# Substitutions in an antibody Fv against a DUF2442 protein

The binder covers a patch of strands and loops, rich in charged side chains, on a DUF2442 domain-containing protein from Haloarculaceae. All structures and binding effects here are predictions from modelled interfaces, not measurements.

Target, possibly a single domain: MRNRLDKEPGCHDVRVRPSRARPRSILARVTPSEFLGQGYAIDEATLTVRFSYPNAVDYEYYVIEWSEEERDLGIGWHQDEDHPDLGECHFQIDHAGQTVDRRSATFLNDHPLEVLETRLDQLRAVLPRIEWAEGAPTVPDDGLPPSE

Starting Fv: VH: QVQLQQSDAELVKPGASVKISCKASGYTSTVSAMHWAKQKPEQGLEWIGYILAETGITKYNEKFKGKATLTADKSSSTAYMQLNSLTSEDSAVYFCKRGAVKHWGQGTTLTVSS VL: DIQMTQSPASLSVSVGETVTITCRASENIGYYLAWYQQKQGKSPQLLVYAALFSADGVPSRFSGSGSGTQYSLKINSLQSEDFGSYYCQHSFGGERTFGGGTRLEIK

Co-folded model of the target and the binder:
Amino acid sequence: MRNRLDKEPGCHDVRVRPSRARPRSILARVTPSEFLGQGYAIDEATLTVRFSYPNAVDYEYYVIEWSEEERDLGIGWHQDEDHPDLGECHFQIDHAGQTVDRRSATFLNDHPLEVLETRLDQLRAVLPRIEWAEGAPTVPDDGLPPSE
Amino acid sequence: QVQLQQSDAELVKPGASVKISCKASGYTSTVSAMHWAKQKPEQGLEWIGYILAETGITKYNEKFKGKATLTADKSSSTAYMQLNSLTSEDSAVYFCKRGAVKHWGQGTTLTVSS
Amino acid sequence: DIQMTQSPASLSVSVGETVTITCRASENIGYYLAWYQQKQGKSPQLLVYAALFSADGVPSRFSGSGSGTQYSLKINSLQSEDFGSYYCQHSFGGERTFGGGTRLEIK
Repeated sequence: MRNRLDKEPGCHDVRVRPSRARPRSILARVTPSEFLGQGYAIDEATLTVRFSYPNAVDYEYYVIEWSEEERDLGIGWHQDEDHPDLGECHFQIDHAGQTVDRRSATFLNDHPLEVLETRLDQLRAVLPRIEWAEGAPTVPDDGLPPSE
Repeated sequence: QVQLQQSDAELVKPGASVKISCKASGYTSTVSAMHWAKQKPEQGLEWIGYILAETGITKYNEKFKGKATLTADKSSSTAYMQLNSLTSEDSAVYFCKRGAVKHWGQGTTLTVSS
Repeated sequence: DIQMTQSPASLSVSVGETVTITCRASENIGYYLAWYQQKQGKSPQLLVYAALFSADGVPSRFSGSGSGTQYSLKINSLQSEDFGSYYCQHSFGGERTFGGGTRLEIK
């Protein structure tokens, strides 16, 4: 996964934890206009990729999140069991530490690299469609990847 | 150029109230929260709370509920913190701060003295 | 509320030494942590954000590390301008709690 993010346009300063041999958490600085290949409202973001492994081989849960410190924005996918009415995976928008939107998302049980590819593509589709209404971020329904 | 300009130092009597201002200029975005922090002499920083200027939504550190009231005027890009029922324990430098981590005001010194 | 425990409270060290300051959170804060330097009489200045990334213009002798509940700021080859106070602050959720601070003084 680190090598994949190193090759991603706009991603740089990639950090891996606990080790490069077992990369369970990856953080990267992102230049949004390079990542998207088009203009964007701010010039720096952070991408966090974390897979939770109950054993050494298989992951159970993951978080793939885009964060913008300048706008107090977090947006991404959480695959967990915290919101059973939305299933095992949900799309989430946070602003100033509060969840402002949470929707069901397609459950992915692929190899972590394939999950990463899918969510990066979905991020590129979602980020240009963020709208700020009355100081809160929204993504129109037609701007989201299919639930199923 | 991004700046946060706070109001001048205040000298007030116990039991009074004071209102400290923080004016933002040069920002490309107005949607981030304005945070406030307190620092007593030779002591650490304490987070007081935040306000989202566009919605009026606030959040407070439990320690400062009832002591501090946060407001904002979006037309002037100015946030305010009112401190009530002042005591010597409120003597401190107060900072405003925009966003999660980045920009700080210069600080406003409050002295509560009999 | 998430509590931040910062240590040591103070250090007396010489120019050229290497120091490490630590912060422990009462729960997992997922890299939502910043480090600030504060010179006497000044506002704090950002050194590290997202636990790991140095802010623009910060010398390379400053580095952040850690994960989960345990985080550190390391200062290699300490310079005379590095003396002052240092604070961690979490940004997990809506709260922004500071650590207790570390005063770094010349020996």

Numbering is sequential along each chain. Binder residues are marked heavy or light; unmarked residues are the target's. Each trial builds on the best design so far and is compared with it.

## Heavy A33V

With heavy A33V, is binding tightened or loosened?

Prediction: Greatly loosened, by the look of it. Heavy A33, in CDR-H1, makes a backbone hydrogen bond to D72. The variant has no reliable pose; branched valine may crowd this close approach.

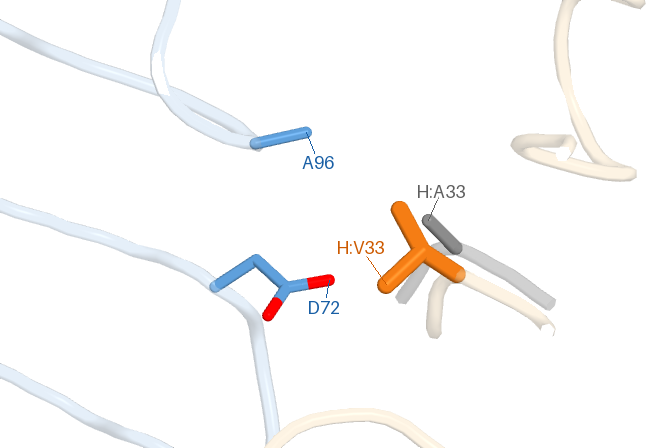
Heavy A33V overlaid on the earlier pose near D72 and A96, with the old side chain gray, the new orange and target residues blue. The close-ups each come from a single predicted structure, whose polar contacts are dashed; only those that persist from model to model count as bonds in the text.

## Light D56P

Does the light D56P variant show enhanced predicted affinity?

Prediction: No, greatly diminished. The substitution removes a CDR-L2 negative charge near the like-charged E44, yet no dependable pose emerges. Proline's backbone restriction may outweigh any relief.

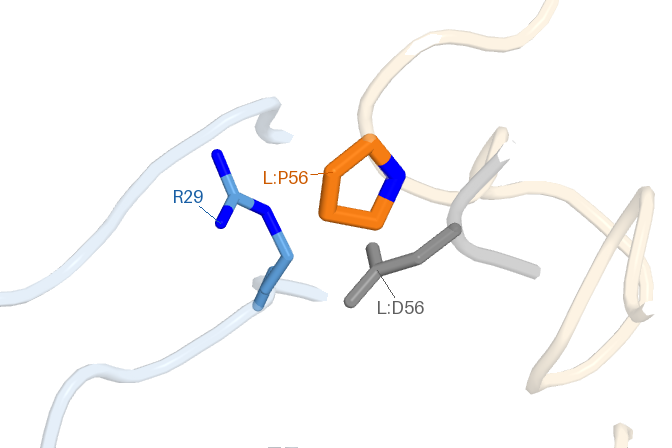
Light D56P with R29.

## Light L52I

Up, down, or flat: how does light L52I affect binding?

Prediction: Down. Both side chains pack against R15, R17 and L27 from CDR-L2, and the backbone hydrogen bond to R15 survives. Light R96 even gains a salt bridge to D72, so the contacts leave the decline unexplained.

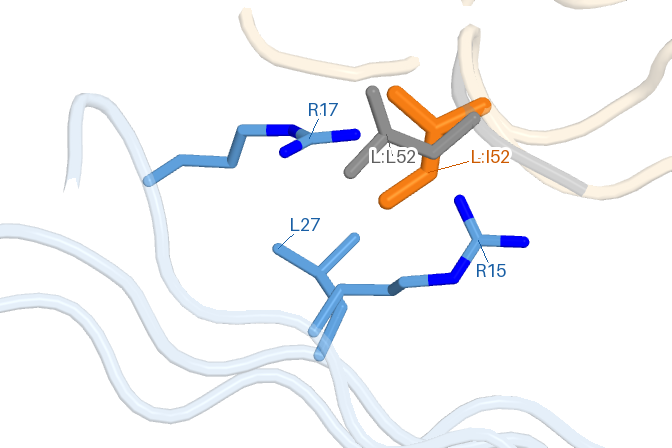
Light L52I with R15, R17 and L27.

## Light G93M

With light G93M, is binding tightened or loosened?

Prediction: Much loosened, it appears. This CDR-L3 glycine only grazes G97. With methionine the pose is uncertain, perhaps because a long hydrophobic side chain fits poorly here.

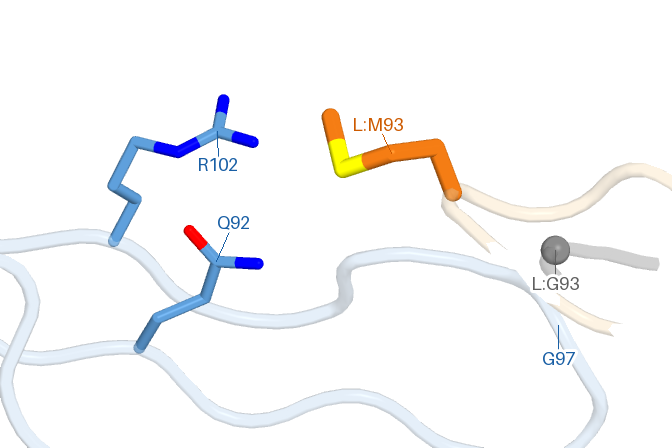
Light G93M with Q92, G97 and R102.

## Heavy S32G

Does heavy S32G enhance predicted affinity?

Prediction: No, it is comparable. Either residue in CDR-H1 just brushes E70, R71 and D72, suggesting the hydroxyl contributes little. Light R96 pairs with D72, without evident benefit.

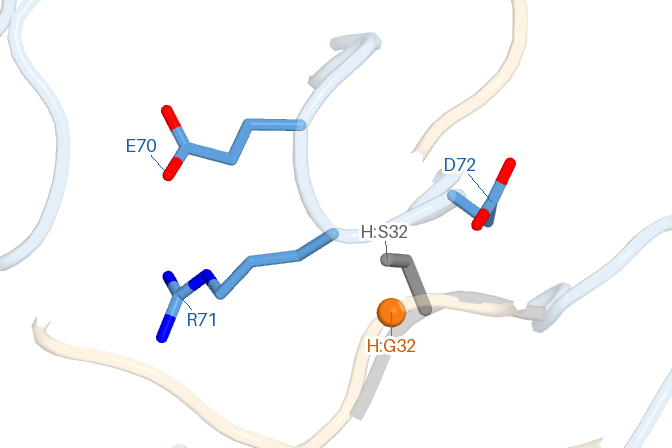
Heavy S32G with E70, R71 and D72.

## Heavy Y50L

Up, down, or flat: what does heavy Y50L do to binding?

Prediction: Far down. The CDR-H2 tyrosine hydrogen-bonds to Q98 and the backbone of A96. Leucine's side chain can do neither, which may explain why the variant finds no convincing pose.

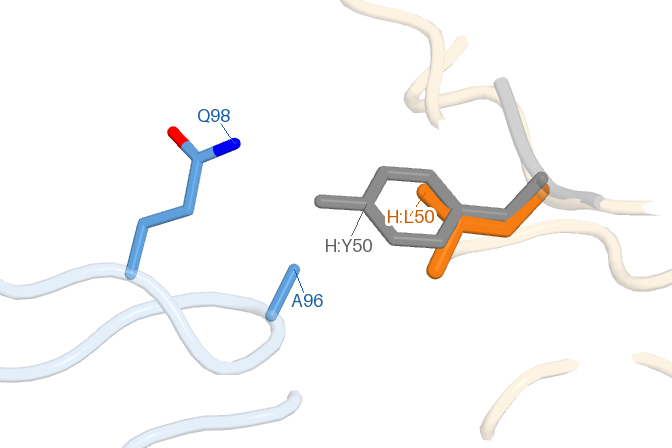
Heavy Y50L overlaid on the earlier pose near A96 and Q98.

## Light G93D

With light G93D, is binding tightened or loosened?

Prediction: Seemingly neither. Aspartate skims G97 as glycine does, and the light R96 salt bridge to D72 appears. Glycine is thus not essential; a short, polar side chain seems easier to accommodate than methionine.

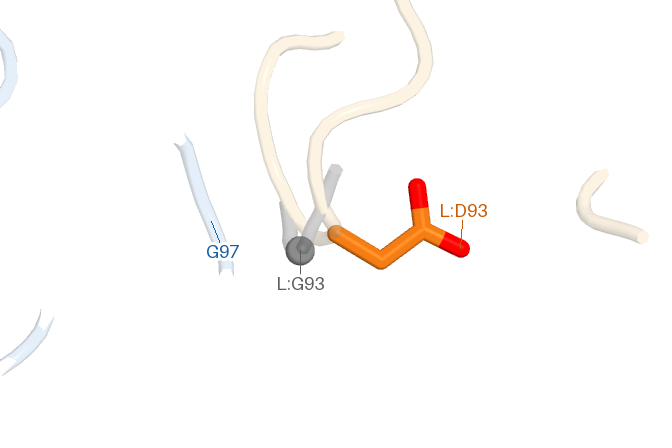
Light G93D with G97.

## Light Y32K

Does the light Y32K variant show enhanced predicted affinity?

Prediction: Yes, enhanced. In CDR-L1, tyrosine's hydrogen bond to the strand residue E65 becomes a lysine salt bridge. Pairing opposite charges probably accounts for the gain. The substitution is carried forward.

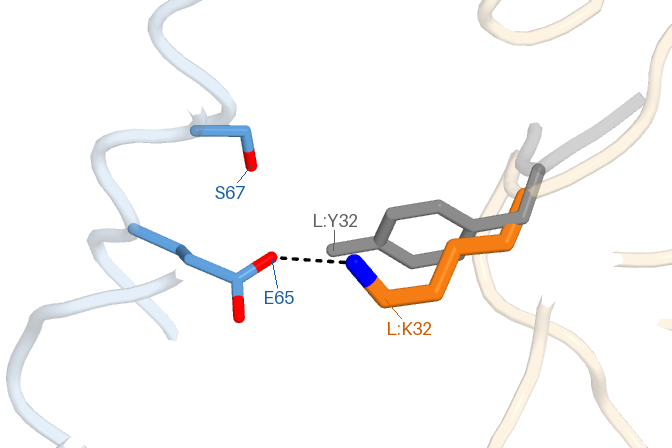
Light Y32K with E65 and S67.

## Light L52V

Up, down, or flat: how does light L52V affect binding?

Prediction: Flat. The shorter valine loses touch with L27 but keeps the R15 backbone bond and the packing against R15 and R17. Since valine also branches beside the backbone, such branching alone cannot explain isoleucine's result. Leucine stays.

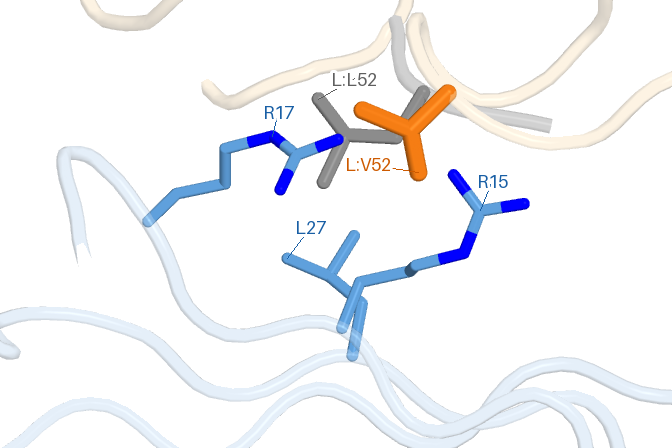
Light L52V with R15, R17 and L27.

## Light Y31F

With light Y31F, is binding tightened or loosened?

Prediction: Tightened, by the look of it. In the best design so far, this CDR-L1 tyrosine hydrogen-bonds to S25 and rests on S25 and L27. Phenylalanine gives up the bond but packs against R17 as well, suggesting these strands reward ring contact more than a hydroxyl. The substitution is kept.

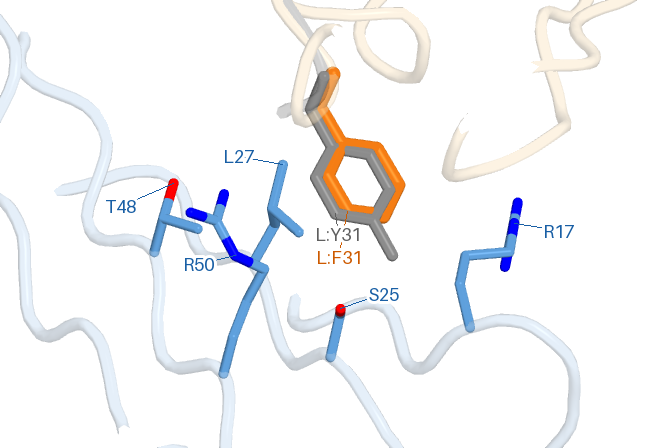
Light Y31F with R17, S25, L27, T48 and R50.

## Heavy L52F

Does heavy L52F enhance predicted affinity?

Prediction: No, it is diminished. The CDR-H2 leucine lies against H95 and A96; phenylalanine meets R71 and H95, and the pose shifts. Heavy S32 and A33 gain bonds to E70, but heavy T28 loses its own, and heavy V31 loses its H95 bond and W132 packing. The ring may be too bulky for the original fit.

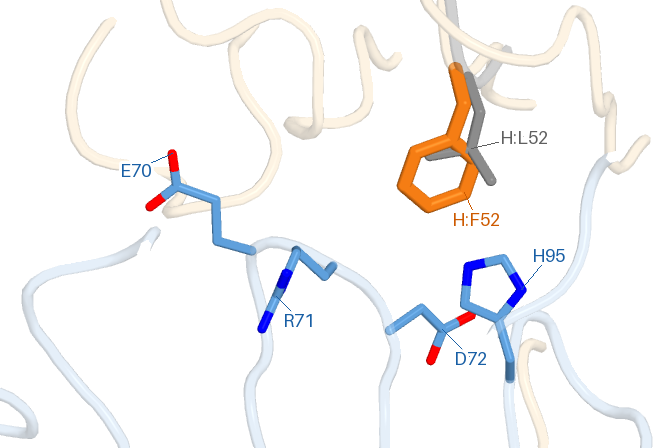
Heavy L52F with E70, R71, D72 and H95, the old binder overlaid on the new pose.

## Heavy A33V

Up, down, or flat: how does heavy A33V affect binding, now alongside light F31 and K32?

Prediction: Down. Valine packs on A96, but the backbone bond to D72 disappears, as does heavy T28's bond to E70. A light R96 salt bridge to D72 seemingly cannot compensate. Both backgrounds point to limited room here.

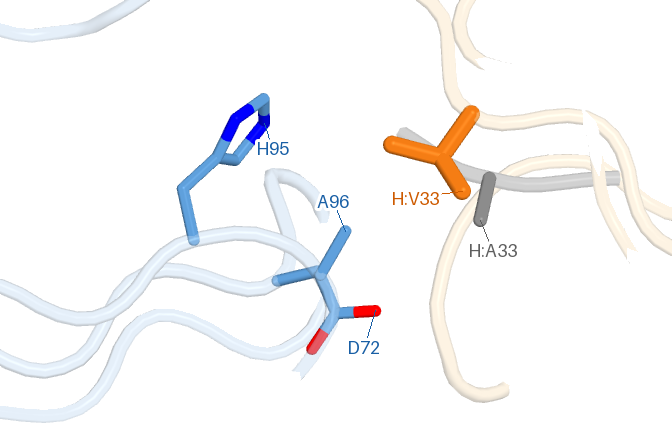
Heavy A33V with D72, H95 and A96.

## Heavy T55I

With heavy T55I, is binding tightened or loosened?

Prediction: Sharply loosened, it seems. Threonine in CDR-H2 lightly touches E134 and G135, whereas isoleucine packs on W132. New contacts form with S67, E70 and D72, but heavy T28, V31 and A33 lose their hydrogen bonds to E70, H95 and D72, respectively. Reaching the tryptophan may unseat CDR-H1.

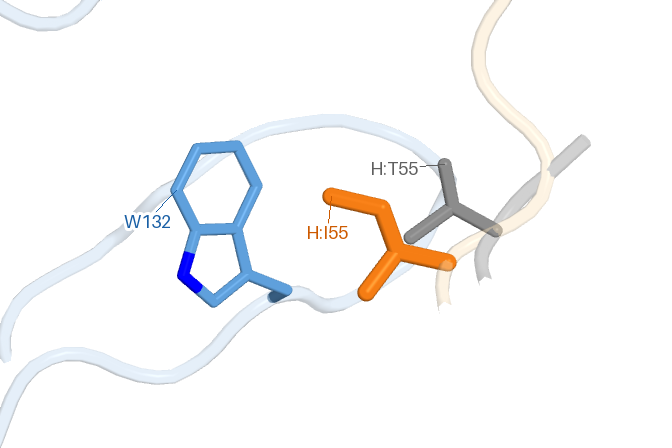
Heavy T55I with W132, the old binder overlaid on the new pose.

## Light S54N

Does the light S54N variant show enhanced predicted affinity?

Prediction: No, comparable. A backbone hydrogen bond from this CDR-L2 position to R29 fades to a glancing contact, so that bond appears dispensable.

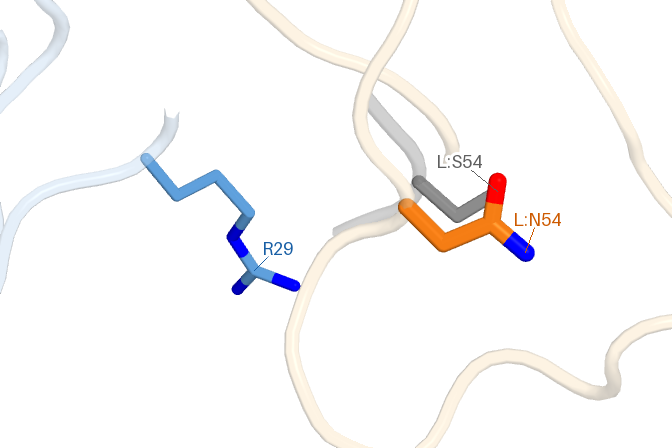
Light S54N with R29.

## Light G94P

Up, down, or flat: what does light G94P do to binding?

Prediction: Up. Proline, like glycine, makes only faint contact with A96, G97 and Q98, but heavy K59 now packs against Q98 and hydrogen-bonds to it. The benefit may be indirect, through a stiffer CDR-L3. The substitution is carried forward.

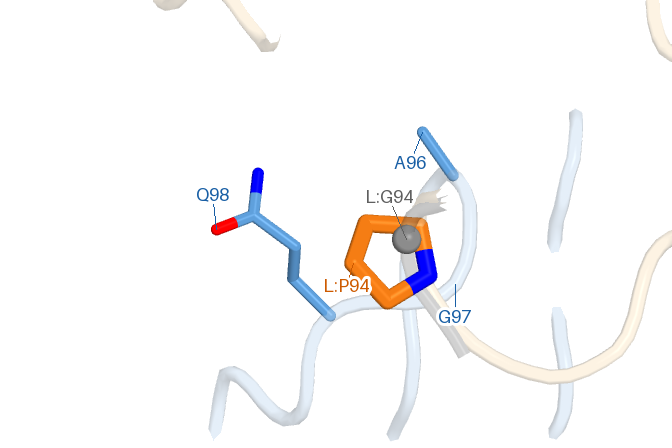
Light G94P with A96, G97 and Q98.

## Light L52V

With light L52V added to the design carrying light P94, is binding tightened or loosened?

Prediction: Seemingly neither. Valine keeps all of leucine's contacts this time, including L27. Heavy S32 gains packing on R71 and light G64 a backbone bond to R17, while heavy Y50 and K59 lose their bonds to Q98. These changes may cancel, and leucine stays.

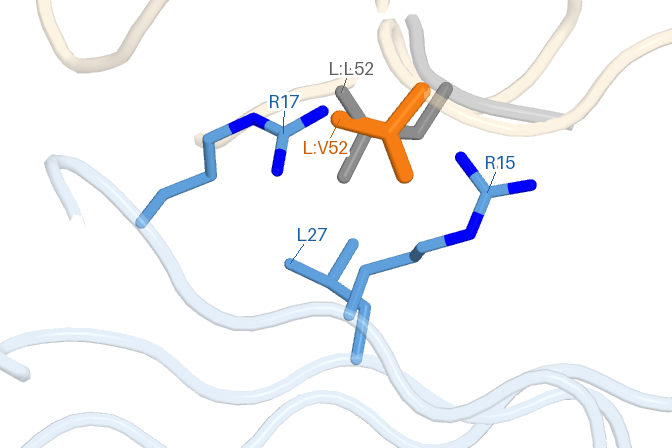
Light L52V with R15, R17 and L27.

## What this target wants from a binder

The best design overall combines light Y31F, Y32K and G94P. It has a confidently modelled interface and is predicted to bind far better than the start.

Final Fv: VH: QVQLQQSDAELVKPGASVKISCKASGYTSTVSAMHWAKQKPEQGLEWIGYILAETGITKYNEKFKGKATLTADKSSSTAYMQLNSLTSEDSAVYFCKRGAVKHWGQGTTLTVSS VL: DIQMTQSPASLSVSVGETVTITCRASENIGFKLAWYQQKQGKSPQLLVYAALFSADGVPSRFSGSGSGTQYSLKINSLQSEDFGSYYCQHSFGPERTFGGGTRLEIK

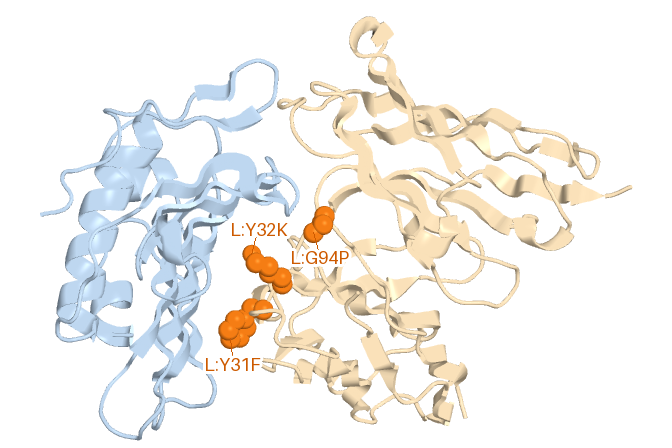
The final complex, target pale blue and binder pale orange, with side chains that differ from the start as orange spheres.

On the light chain, the predictions favor a hydroxyl-free ring at 31 against R17, S25 and L27, a positive charge at 32 facing E65, and proline at 94. Leucine or valine suits light 52, over R15 and R17. Light F53 packs on the same strands and light Y49 bonds to R29 and E44, though neither is varied here.

On the heavy chain, they favor small alanine at 33 beside D72, hydrogen-bonding tyrosine at 50 for A96 and Q98, leucine at 52 against H95, and threonine at 55. Heavy T28, V31 and K59, also unvaried, engage E70, H95 and Q98.

The predictions disfavor the bulkier hydrophobic residues tried at heavy 33, 52 and 55 and light 93, along with leucine at heavy 50, isoleucine at light 52 and proline at light 56. New contacts seem a poor trade when they cost CDR-H1 its existing hydrogen bonds.